The target is the MSP domain of Scs2, a vesicle-associated membrane protein-associated protein from Saccharomyces cerevisiae.

Target sequence: AVEISPDVLVYKSPLTEQSTEYASISNNSDQTIAFKVKTTAPKFYCVRPNAAVVAPGETIQVQVIFLGLTEEPAADFKCRDKFLVITLPSPYDLNGKAVADVWSDLEAEFKQQAISKKIKVKYL

Starting minibinder, 88 residues: QRRIKMTAEEVIELIKKGEADSIELYDSKTGKIVPFLLPSLEGLIFVFKQLEGIEAEVDDDGDIIIDIRKLPEDKLKIIEEQYEKENQ

Predicted complex (target, then binder):
Amino acid sequence: AVEISPDVLVYKSPLTEQSTEYASISNNSDQTIAFKVKTTAPKFYCVRPNAAVVAPGETIQVQVIFLGLTEEPAADFKCRDKFLVITLPSPYDLNGKAVADVWSDLEAEFKQQAISKKIKVKYL
Amino acid sequence: QRRIKMTAEEVIELIKKGEADSIELYDSKTGKIVPFLLPSLEGLIFVFKQLEGIEAEVDDDGDIIIDIRKLPEDKLKIIEEQYEKENQ
């Protein structure tokens, strides 16, 4: 099975400074997968890599770099930023193409086998 | 986690305030959840304008939960088409 963690990325004060948290994608299946990462808040994050393949048995770490706010938010501010990790089977050699170049073909063929997970963000 | 039932019009008001921003399609028969993330505010509002008469629940995290067993097939198709458009 494909496992995606954590459920929640936690960024600690000061929220005016850049900091990095990590998401993990583990491919515990016998099939190569491709993944893509989307967010509700692209202005505040840099995600590296935001798309890649993961071989059978492999785990990849995804850097989720919080870029920092211009000012510290109020103590009662509730962060609602979210990420969506979407995976699809990727059984064909990419021949040097990026995941982005083949994603629509993978969706057309493998949509019913997609696995996705929402990751929430909290400020601490 | 509190969930509050509301109409599509009420959901639109939360979207405009930044208090709701993602859709979870829930299958009450199987318990399966399919999250849909639309990156645009305009896309979320468009979807919910097409969902007149449909009940949804919204939780404190801004997740909008729709039971697909209560959703006509043509409305599910609208959600899926908008997702595909925005995530290309």
């Amino acid at each position: 099975a494909v496992e995606i963690s954590p459920d929640v990325l936690v960024y600690k004060s000061p929220l005016t400074e850049q900091s990095t948290e990590y998401a993990s994608i583990s491919n515990n299946s016998d099939q190569t997968i491709a993944f893509k990462v989307k967010t509700t808040a692209p202005k505040f994050y840099c995600v590296r890599p935001n798309a890649a393949v993961v071989a059978p048995g492999e785990t990849i770490q995804v850097q989720v770099i919080f870029l920092g706010l211009t000012e510290e938010p109020a103590a009662d501010f509730k962060c609602r930023d979210k990420f969506l990790v979407i995976t699809l089977p990727s059984p064909y050699d990419l021949n040097g193409k990026a995941v982005a170049d083949v994603w629509s073909d993978l969706e057309a063929e493998f949509k019913q086998q997609a696995i996705s997970k929402k990751i929430k963000v909290k400020y601490l | 986690q509190r969930r509050i039932k509301m109409t599509a019009e009420e959901v639109i008001e939360l979207i405009k305030k930044g208090e709701a921003d993602s859709i979870e399609l829930y299958d009450s028969k199987t318990g399966k959840i399919v999250p849909f993330l639309l990156p645009s505010l305009e896309g979320l509002i468009f979807v919910f304008k097409q969902l007149e008469g449909i009940e949804a629940e919204v939780d404190d995290d801004g997740d909008i939960i729709i039971d697909i067993r209560k959703l006509p097939e043509d409305k599910l198709k609208i959600i899926e088409e908008q997702y595909e458009k925005e995530n290309q």

All structures and binding outcomes here were computed, not measured.

## Variant 1: position 35

The first mutation changed the binder's proline 35 to glycine, on a strand where it rested against target Leu84 and Lys118. Predicted binding was greatly reduced, and no reliable bound structure emerged. Glycine probably gave up both the ring's nonpolar contact and its rigidity.

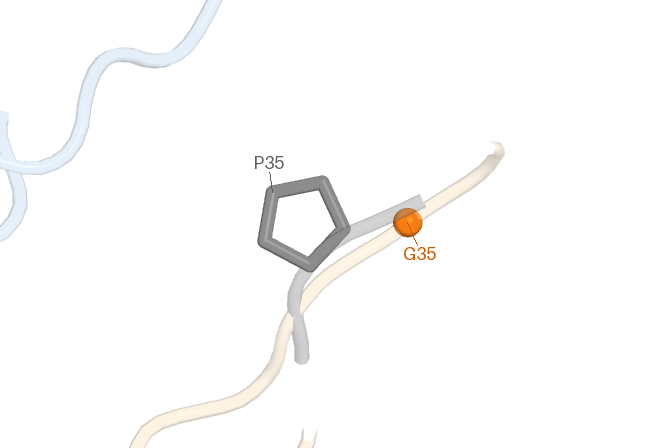
Proline 35 (gray) to glycine (orange), with the old binder overlaid on the new pose and no target residue (blue elsewhere) near enough to draw. In every panel, a dashed line is a polar contact in that particular model; the text goes by what most predictions agree on, which may be fewer bonds.

## Variant 2: positions 37 and 87

Leucine 37 to isoleucine altered a strand residue touching target Thr39, Thr40 and Leu84; asparagine 87 to methionine altered a tail residue touching target Lys36 and Lys38. Predicted affinity held steady. Ile37 traded target Thr39 for Lys82 and Phe83, while Met87 added target Ile86, apparently without net benefit.

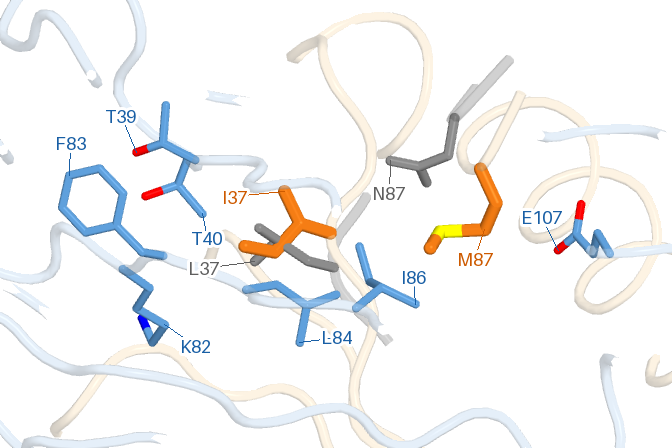
Leucine 37 to isoleucine and asparagine 87 to methionine, near target Thr40, Leu84 and Ile86.

## Variant 3: positions 24, 39 and 83

This variant combined glutamate 24 to aspartate, proline 39 to glycine and tyrosine 83 to histidine. Glu24 formed a salt bridge with target Lys118, while the other two only grazed the target. Predicted binding was essentially unchanged. Asp24 kept the bridge, suggesting that either acid could reach.

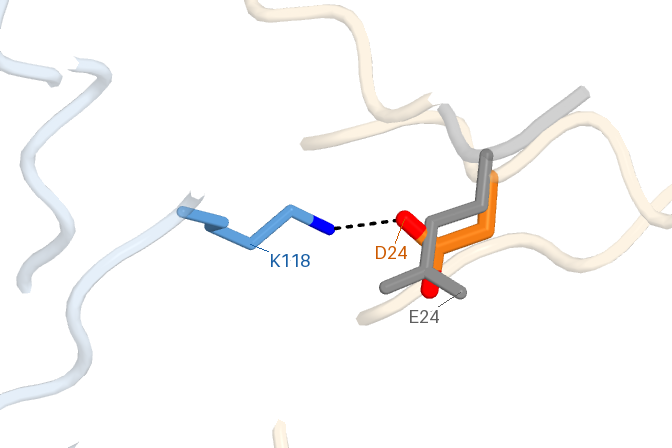
Glutamate 24 to aspartate, beside target Lys118.

## Variant 4: positions 21, 35 and 37

Aspartate 21 to proline replaced a loop residue paired with target Lys82, while proline 35 to alanine and leucine 37 to tyrosine changed both contacts with target Leu84. The predicted loss was large. No dependable complex was modelled, and blame could not be assigned to one mutation.

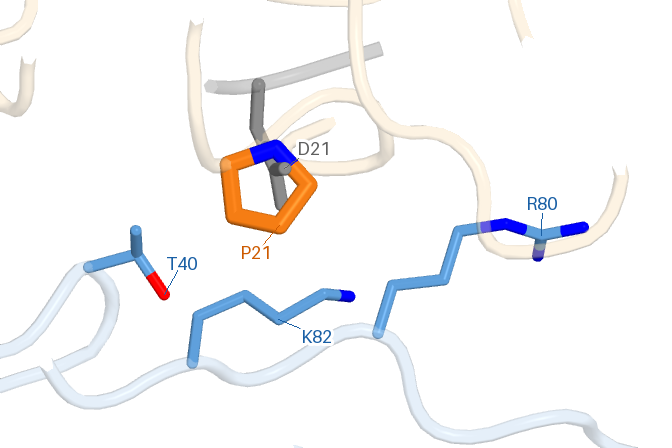
Aspartate 21 to proline, near target Thr40, Arg80 and Lys82.

## Variant 5: position 39

Proline 39 to glycine came alone this time, in a loop that brushed target Thr39. Predicted affinity stayed level. Gly39 made no lasting contact, so the ring seemed dispensable here.

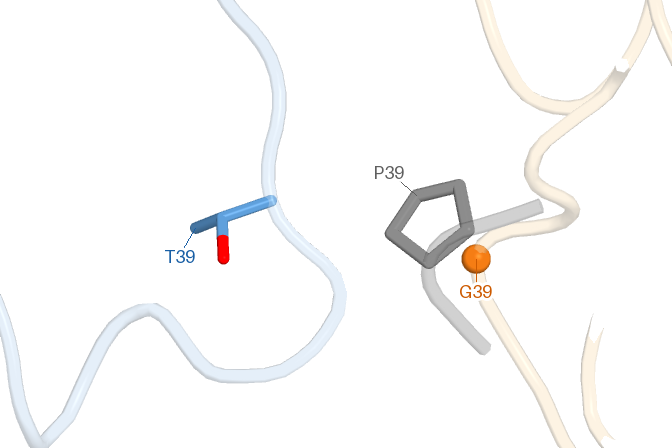
Proline 39 to glycine, beside target Thr39.

## Variant 6: positions 37, 41 and 87

Leucine 37 to isoleucine, over target Leu84, returned with leucine 41 to lysine, outside the interface, and asparagine 87 to serine, by target Lys36 and Lys38. Predicted binding was probably reduced. Ile37 touched more of the target, Lys41 stayed clear, and Ser87 bonded to target Lys36 but left Lys38. These contacts offered no clear explanation.

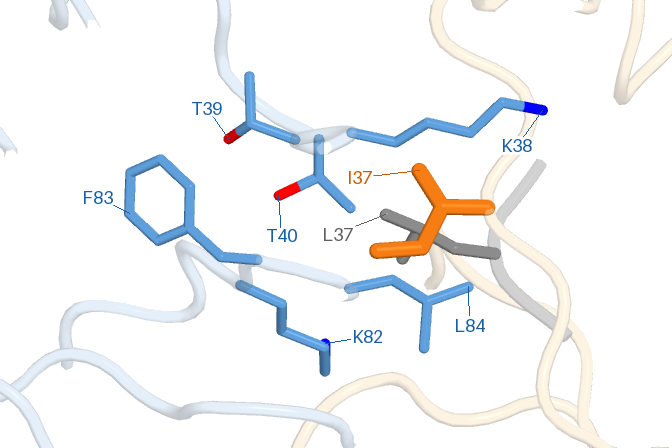
Leucine 37 to isoleucine, near target Thr39, Thr40 and Leu84.

## Variant 7: positions 37 and 80

Leucine 37 to tyrosine, facing target Thr39, Thr40 and Leu84, was paired with glutamate 80 to tyrosine, at a helix position without steady contacts. Predicted affinity decreased sharply. With no trustworthy pose, either mutation or their combination could have been responsible.

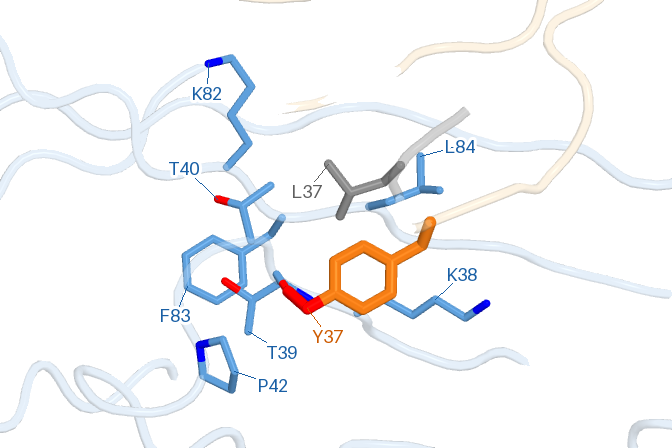
Leucine 37 to tyrosine, near target Thr40, Pro42 and Leu84.

## Variant 8: positions 21, 22 and 37

Aspartate 21 to tyrosine and serine 22 to tryptophan replaced two partners of target Lys82, alongside leucine 37 to tryptophan over target Leu84. A predicted loss followed, and the binder's placement became uncertain. Three large rings may have crowded the site, which also lost an acid.

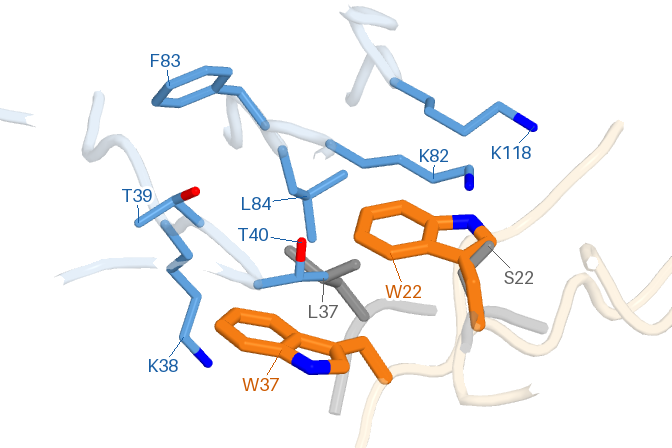
Leucine 37 and serine 22 to tryptophan, near target Thr40, Lys82 and Leu84.

## Variant 9: positions 37 and 45

Leucine 37 to tyrosine, again over target Leu84, now accompanied isoleucine 45 to lysine, on a helix outside the interface. Predicted binding was about the same. Tyr37 lay against target Leu84 and hydrogen-bonded to the backbone of target Phe83. Tyrosine could evidently fit, so its size alone was unlikely to explain the earlier losses.

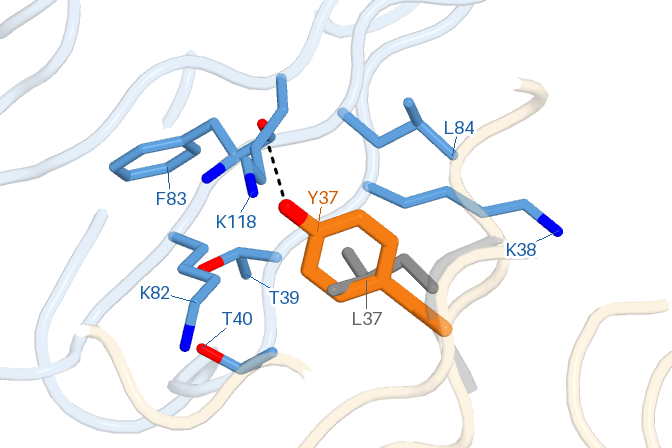
Leucine 37 to tyrosine, near target Phe83, Leu84 and Lys118.

## Variant 10: position 60

Aspartate 60 to lysine changed a loop residue that only skimmed target Lys78 and Arg80. Predicted affinity fell steeply, leaving no convincing complex. Repulsion from those positive residues was the likely cause, since charges interact even without close packing.

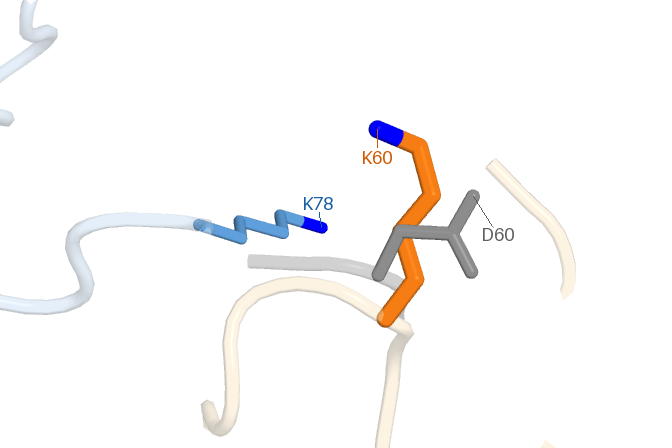
Aspartate 60 to lysine, beside target Lys78.

## Variant 11: positions 38 and 74

Leucine 38 to phenylalanine, in a loop, and aspartate 74 to glutamate, in a helix, replaced residues with no stable target contact. The predicted gain was large, making this the best design so far. Phe38 merely grazed target Thr39 and Thr40, and Glu74 stayed clear, but binder Asp21 and Pro39 now met target Thr40 and Pro42, respectively. The loop may have settled differently, though neither mutation was tested alone.

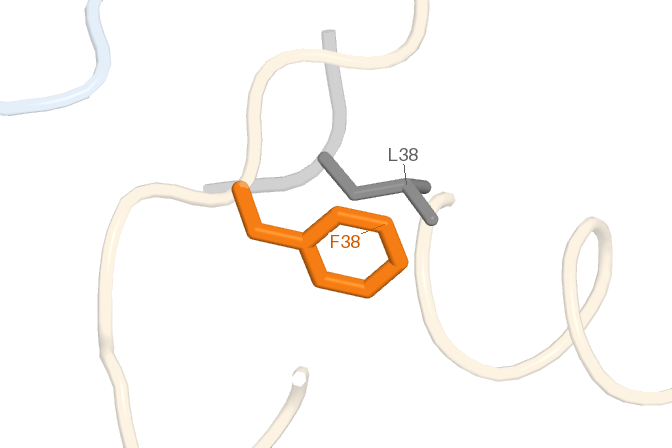
Leucine 38 to phenylalanine, with no target residue near enough to draw.

## Variant 12: positions 18, 38 and 61

Glycine 18 to glutamate and phenylalanine 38 to tyrosine changed marginal contacts; aspartate 61 to asparagine changed a loop residue bridging target Lys78 and Lys120. Predicted binding was much reduced. Asn61 hydrogen-bonded to target Lys78, but both salt bridges vanished. The missing charge was a plausible cause, though the other mutations may have contributed.

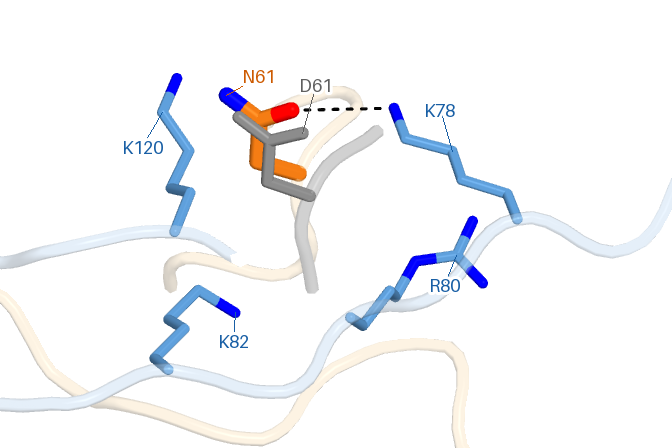
Aspartate 61 to asparagine, near target Lys78, Lys82 and Lys120.

## Variant 13: positions 21, 83 and 87

Aspartate 21 to asparagine, against target Thr40 and Lys82, joined tyrosine 83 to histidine and asparagine 87 to aspartate, both just reaching target Lys38. Predicted affinity increased, and all three were kept. Asn21 hydrogen-bonded to target Lys82 and the Arg80 backbone, His83 settled against target Lys38, and Asp87 formed salt bridges with target Lys36 and Lys38. Any of these could have helped.

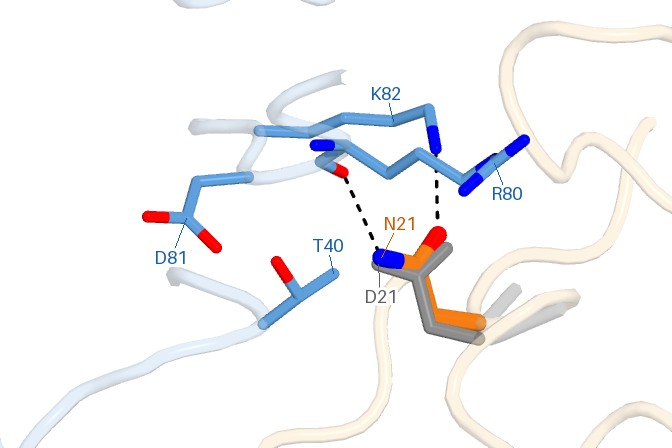
Aspartate 21 to asparagine, near target Thr40, Arg80 and Lys82.

## Variant 14: positions 24, 60 and 61

Next came glutamate 24 to arginine, aspartate 60 to tyrosine and aspartate 61 to lysine. These acids had engaged target Lys118, Arg80, and Lys78 with Lys120, respectively. The result was a large predicted loss with no credible pose, probably because positive charges replaced negative ones opposite a positive surface.

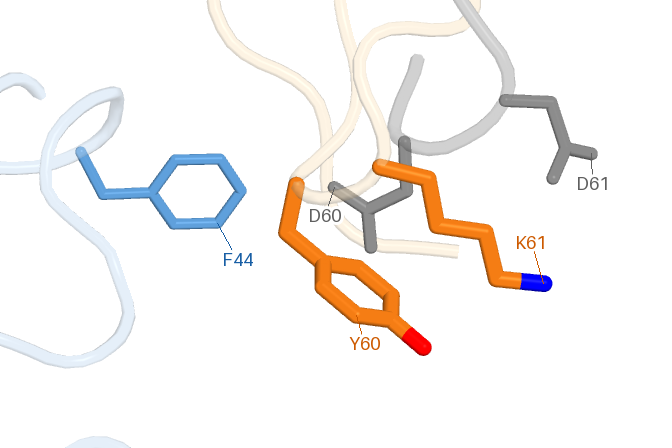
Aspartate 61 to lysine and aspartate 60 to tyrosine, near target Phe44, with the old binder overlaid on the new pose.

## Variant 15: positions 21, 44 and 83

Asparagine 21 to aspartate and histidine 83 to tyrosine restored the original residues by target Lys82 and Lys38, while leucine 44 to lysine changed a noncontacting helix position. Predicted binding dropped markedly. Asp21 regained its salt bridge, but it and binder Asp60 lost hydrogen bonds to target Arg80. That may have mattered, or Lys44 may have disturbed the binder's fold.

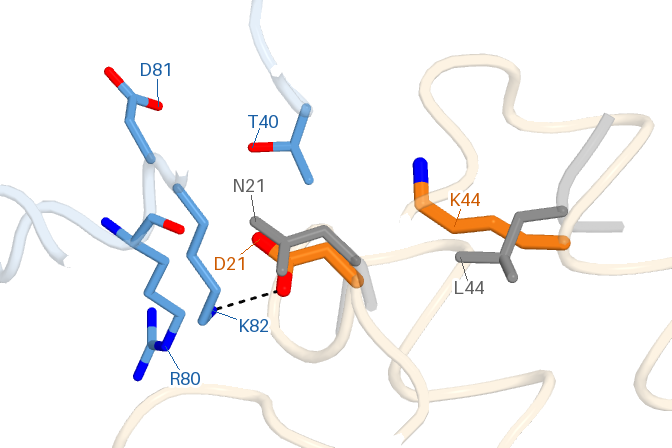
Asparagine 21 to aspartate and leucine 44 to lysine, with target Thr40, Arg80 and Lys82.

## Variant 16: positions 24, 39 and 86

Glutamate 24 to aspartate, opposite target Lys118, and proline 39 to glycine, against target Pro42, came with glutamate 86 to aspartate, which had a backbone hydrogen bond with target Lys38. Predicted binding was improved, giving a new best design so far. Asp86 added a salt bridge to that lysine. This was a plausible source of the gain, although the other two mutations, previously neutral, might have helped in this setting.

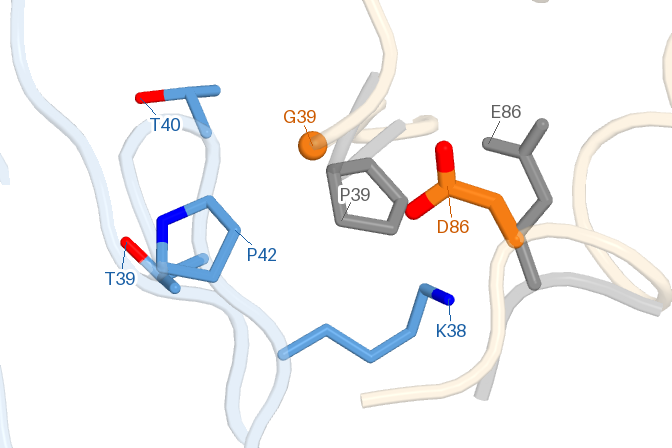
Proline 39 to glycine and glutamate 86 to aspartate, near target Lys38, Thr39 and Pro42.

## Variant 17: position 39

Glycine 39 to leucine enlarged a residue lightly touching target Thr39, Thr40 and Pro42. Predicted affinity decreased. Leu39 found no firm contact, and binder Ser22 lost a hydrogen bond to target Lys82. Perhaps this loop preferred turn-forming residues such as glycine and proline.

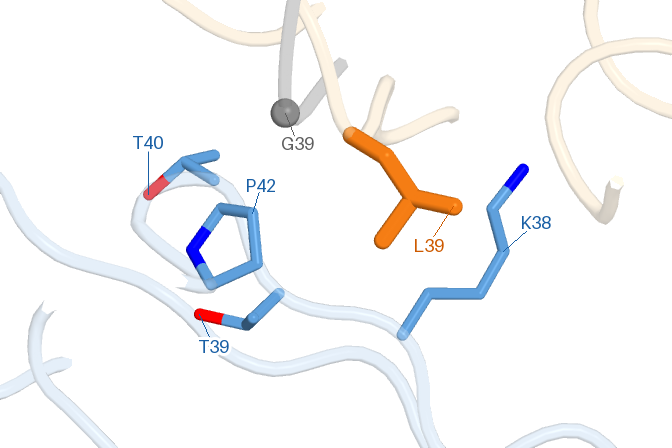
Glycine 39 to leucine, near target Thr39, Thr40 and Pro42.

## Variant 18: positions 37, 86 and 88

Leucine 37 to threonine, on the patch around target Leu84, accompanied aspartate 86 to tryptophan and glutamine 88 to threonine, both touching target Lys38. Predicted binding hardly moved. Thr37 covered less of the patch and Trp86 lacked the salt bridge, but new backbone hydrogen bonds from Gly39 and Thr88 to target Thr39 may have compensated.

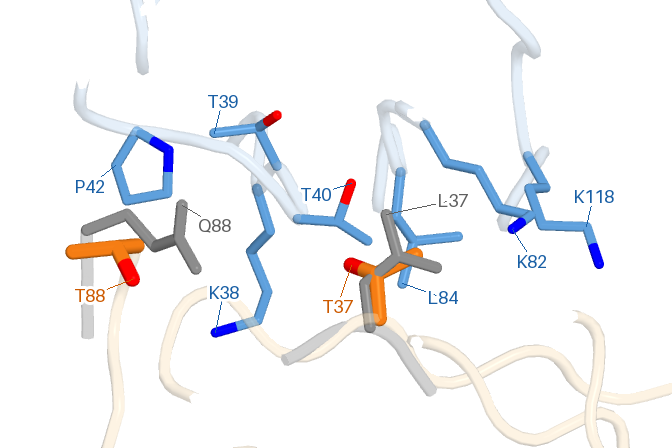
Leucine 37 and glutamine 88 to threonine, near target Thr39, Pro42 and Leu84.

## Variant 19: position 37

Leucine 37 to valine shortened a side chain touching target Thr39, Thr40, Lys82, Phe83, Leu84 and Lys118. It brought a slight predicted gain and was kept. Val37 exchanged target Lys82 and Phe83 for Lys38, while binder Gly39 paired backbones with target Thr39. Valine suits strands, and its smaller size may have let the chains approach.

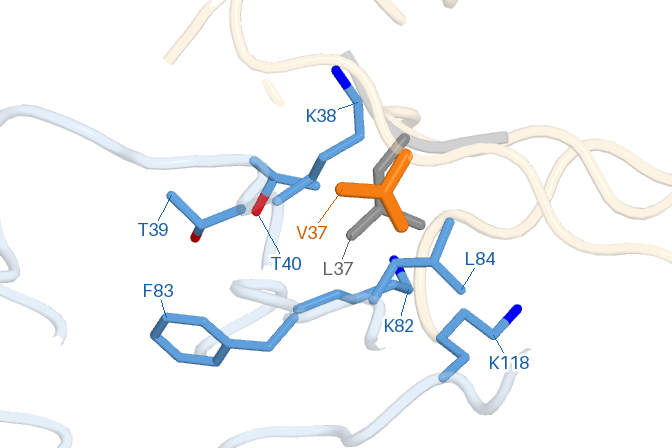
Leucine 37 to valine, near target Thr39, Thr40, Leu84 and Lys118.

## What the predictions favor

Variant 19 was the best design overall, with a large predicted gain over the start: QRRIKMTAEEVIELIKKGEANSIDLYDSKTGKIVPFVFGSLEGLIFVFKQLEGIEAEVDDDGDIIIDIRKLPEEKLKIIEEQHEKDDQ

It carried Asn21, Asp24, Val37, Phe38, Gly39, Glu74, His83, Asp86 and Asp87.

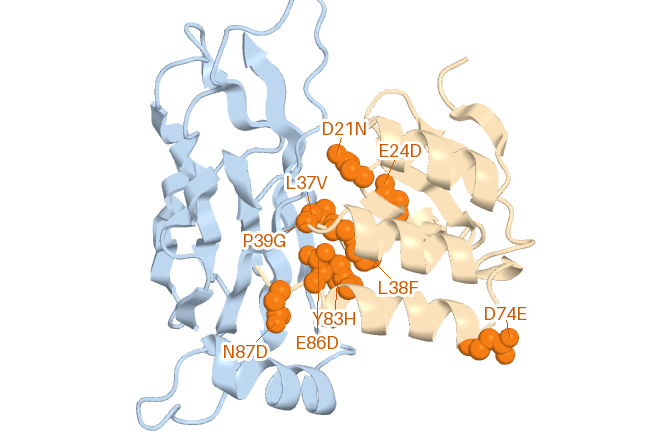
The final complex, with the target pale blue, the binder pale orange and mutated side chains as orange spheres.

The predictions favored acids facing this target's positive surface: binder Asp24 opposite target Lys118, and binder Asp60, Asp61 and Asp63 among target Lys78, Arg80, Lys82, Lys118 and Lys120. Nearby, the binder's small polar Asn21 and Ser22 suited target Lys82. Toward the tail, binder His83, Asp86 and Gln88 gathered around target Lys38, while binder Glu80 paired with target Lys111.

Over target Leu84, they favored compact nonpolar packing from binder Pro35 and Val37, although position 37 tolerated several shapes. Binder Phe38 arrived with a large predicted gain despite little direct contact, and Gly39 supplied a backbone hydrogen bond. The predictions argued against glycine at binder position 35, leucine at 39, several bulky rings together at 21, 22 and 37, and removing or reversing the negative charge at 60 and 61.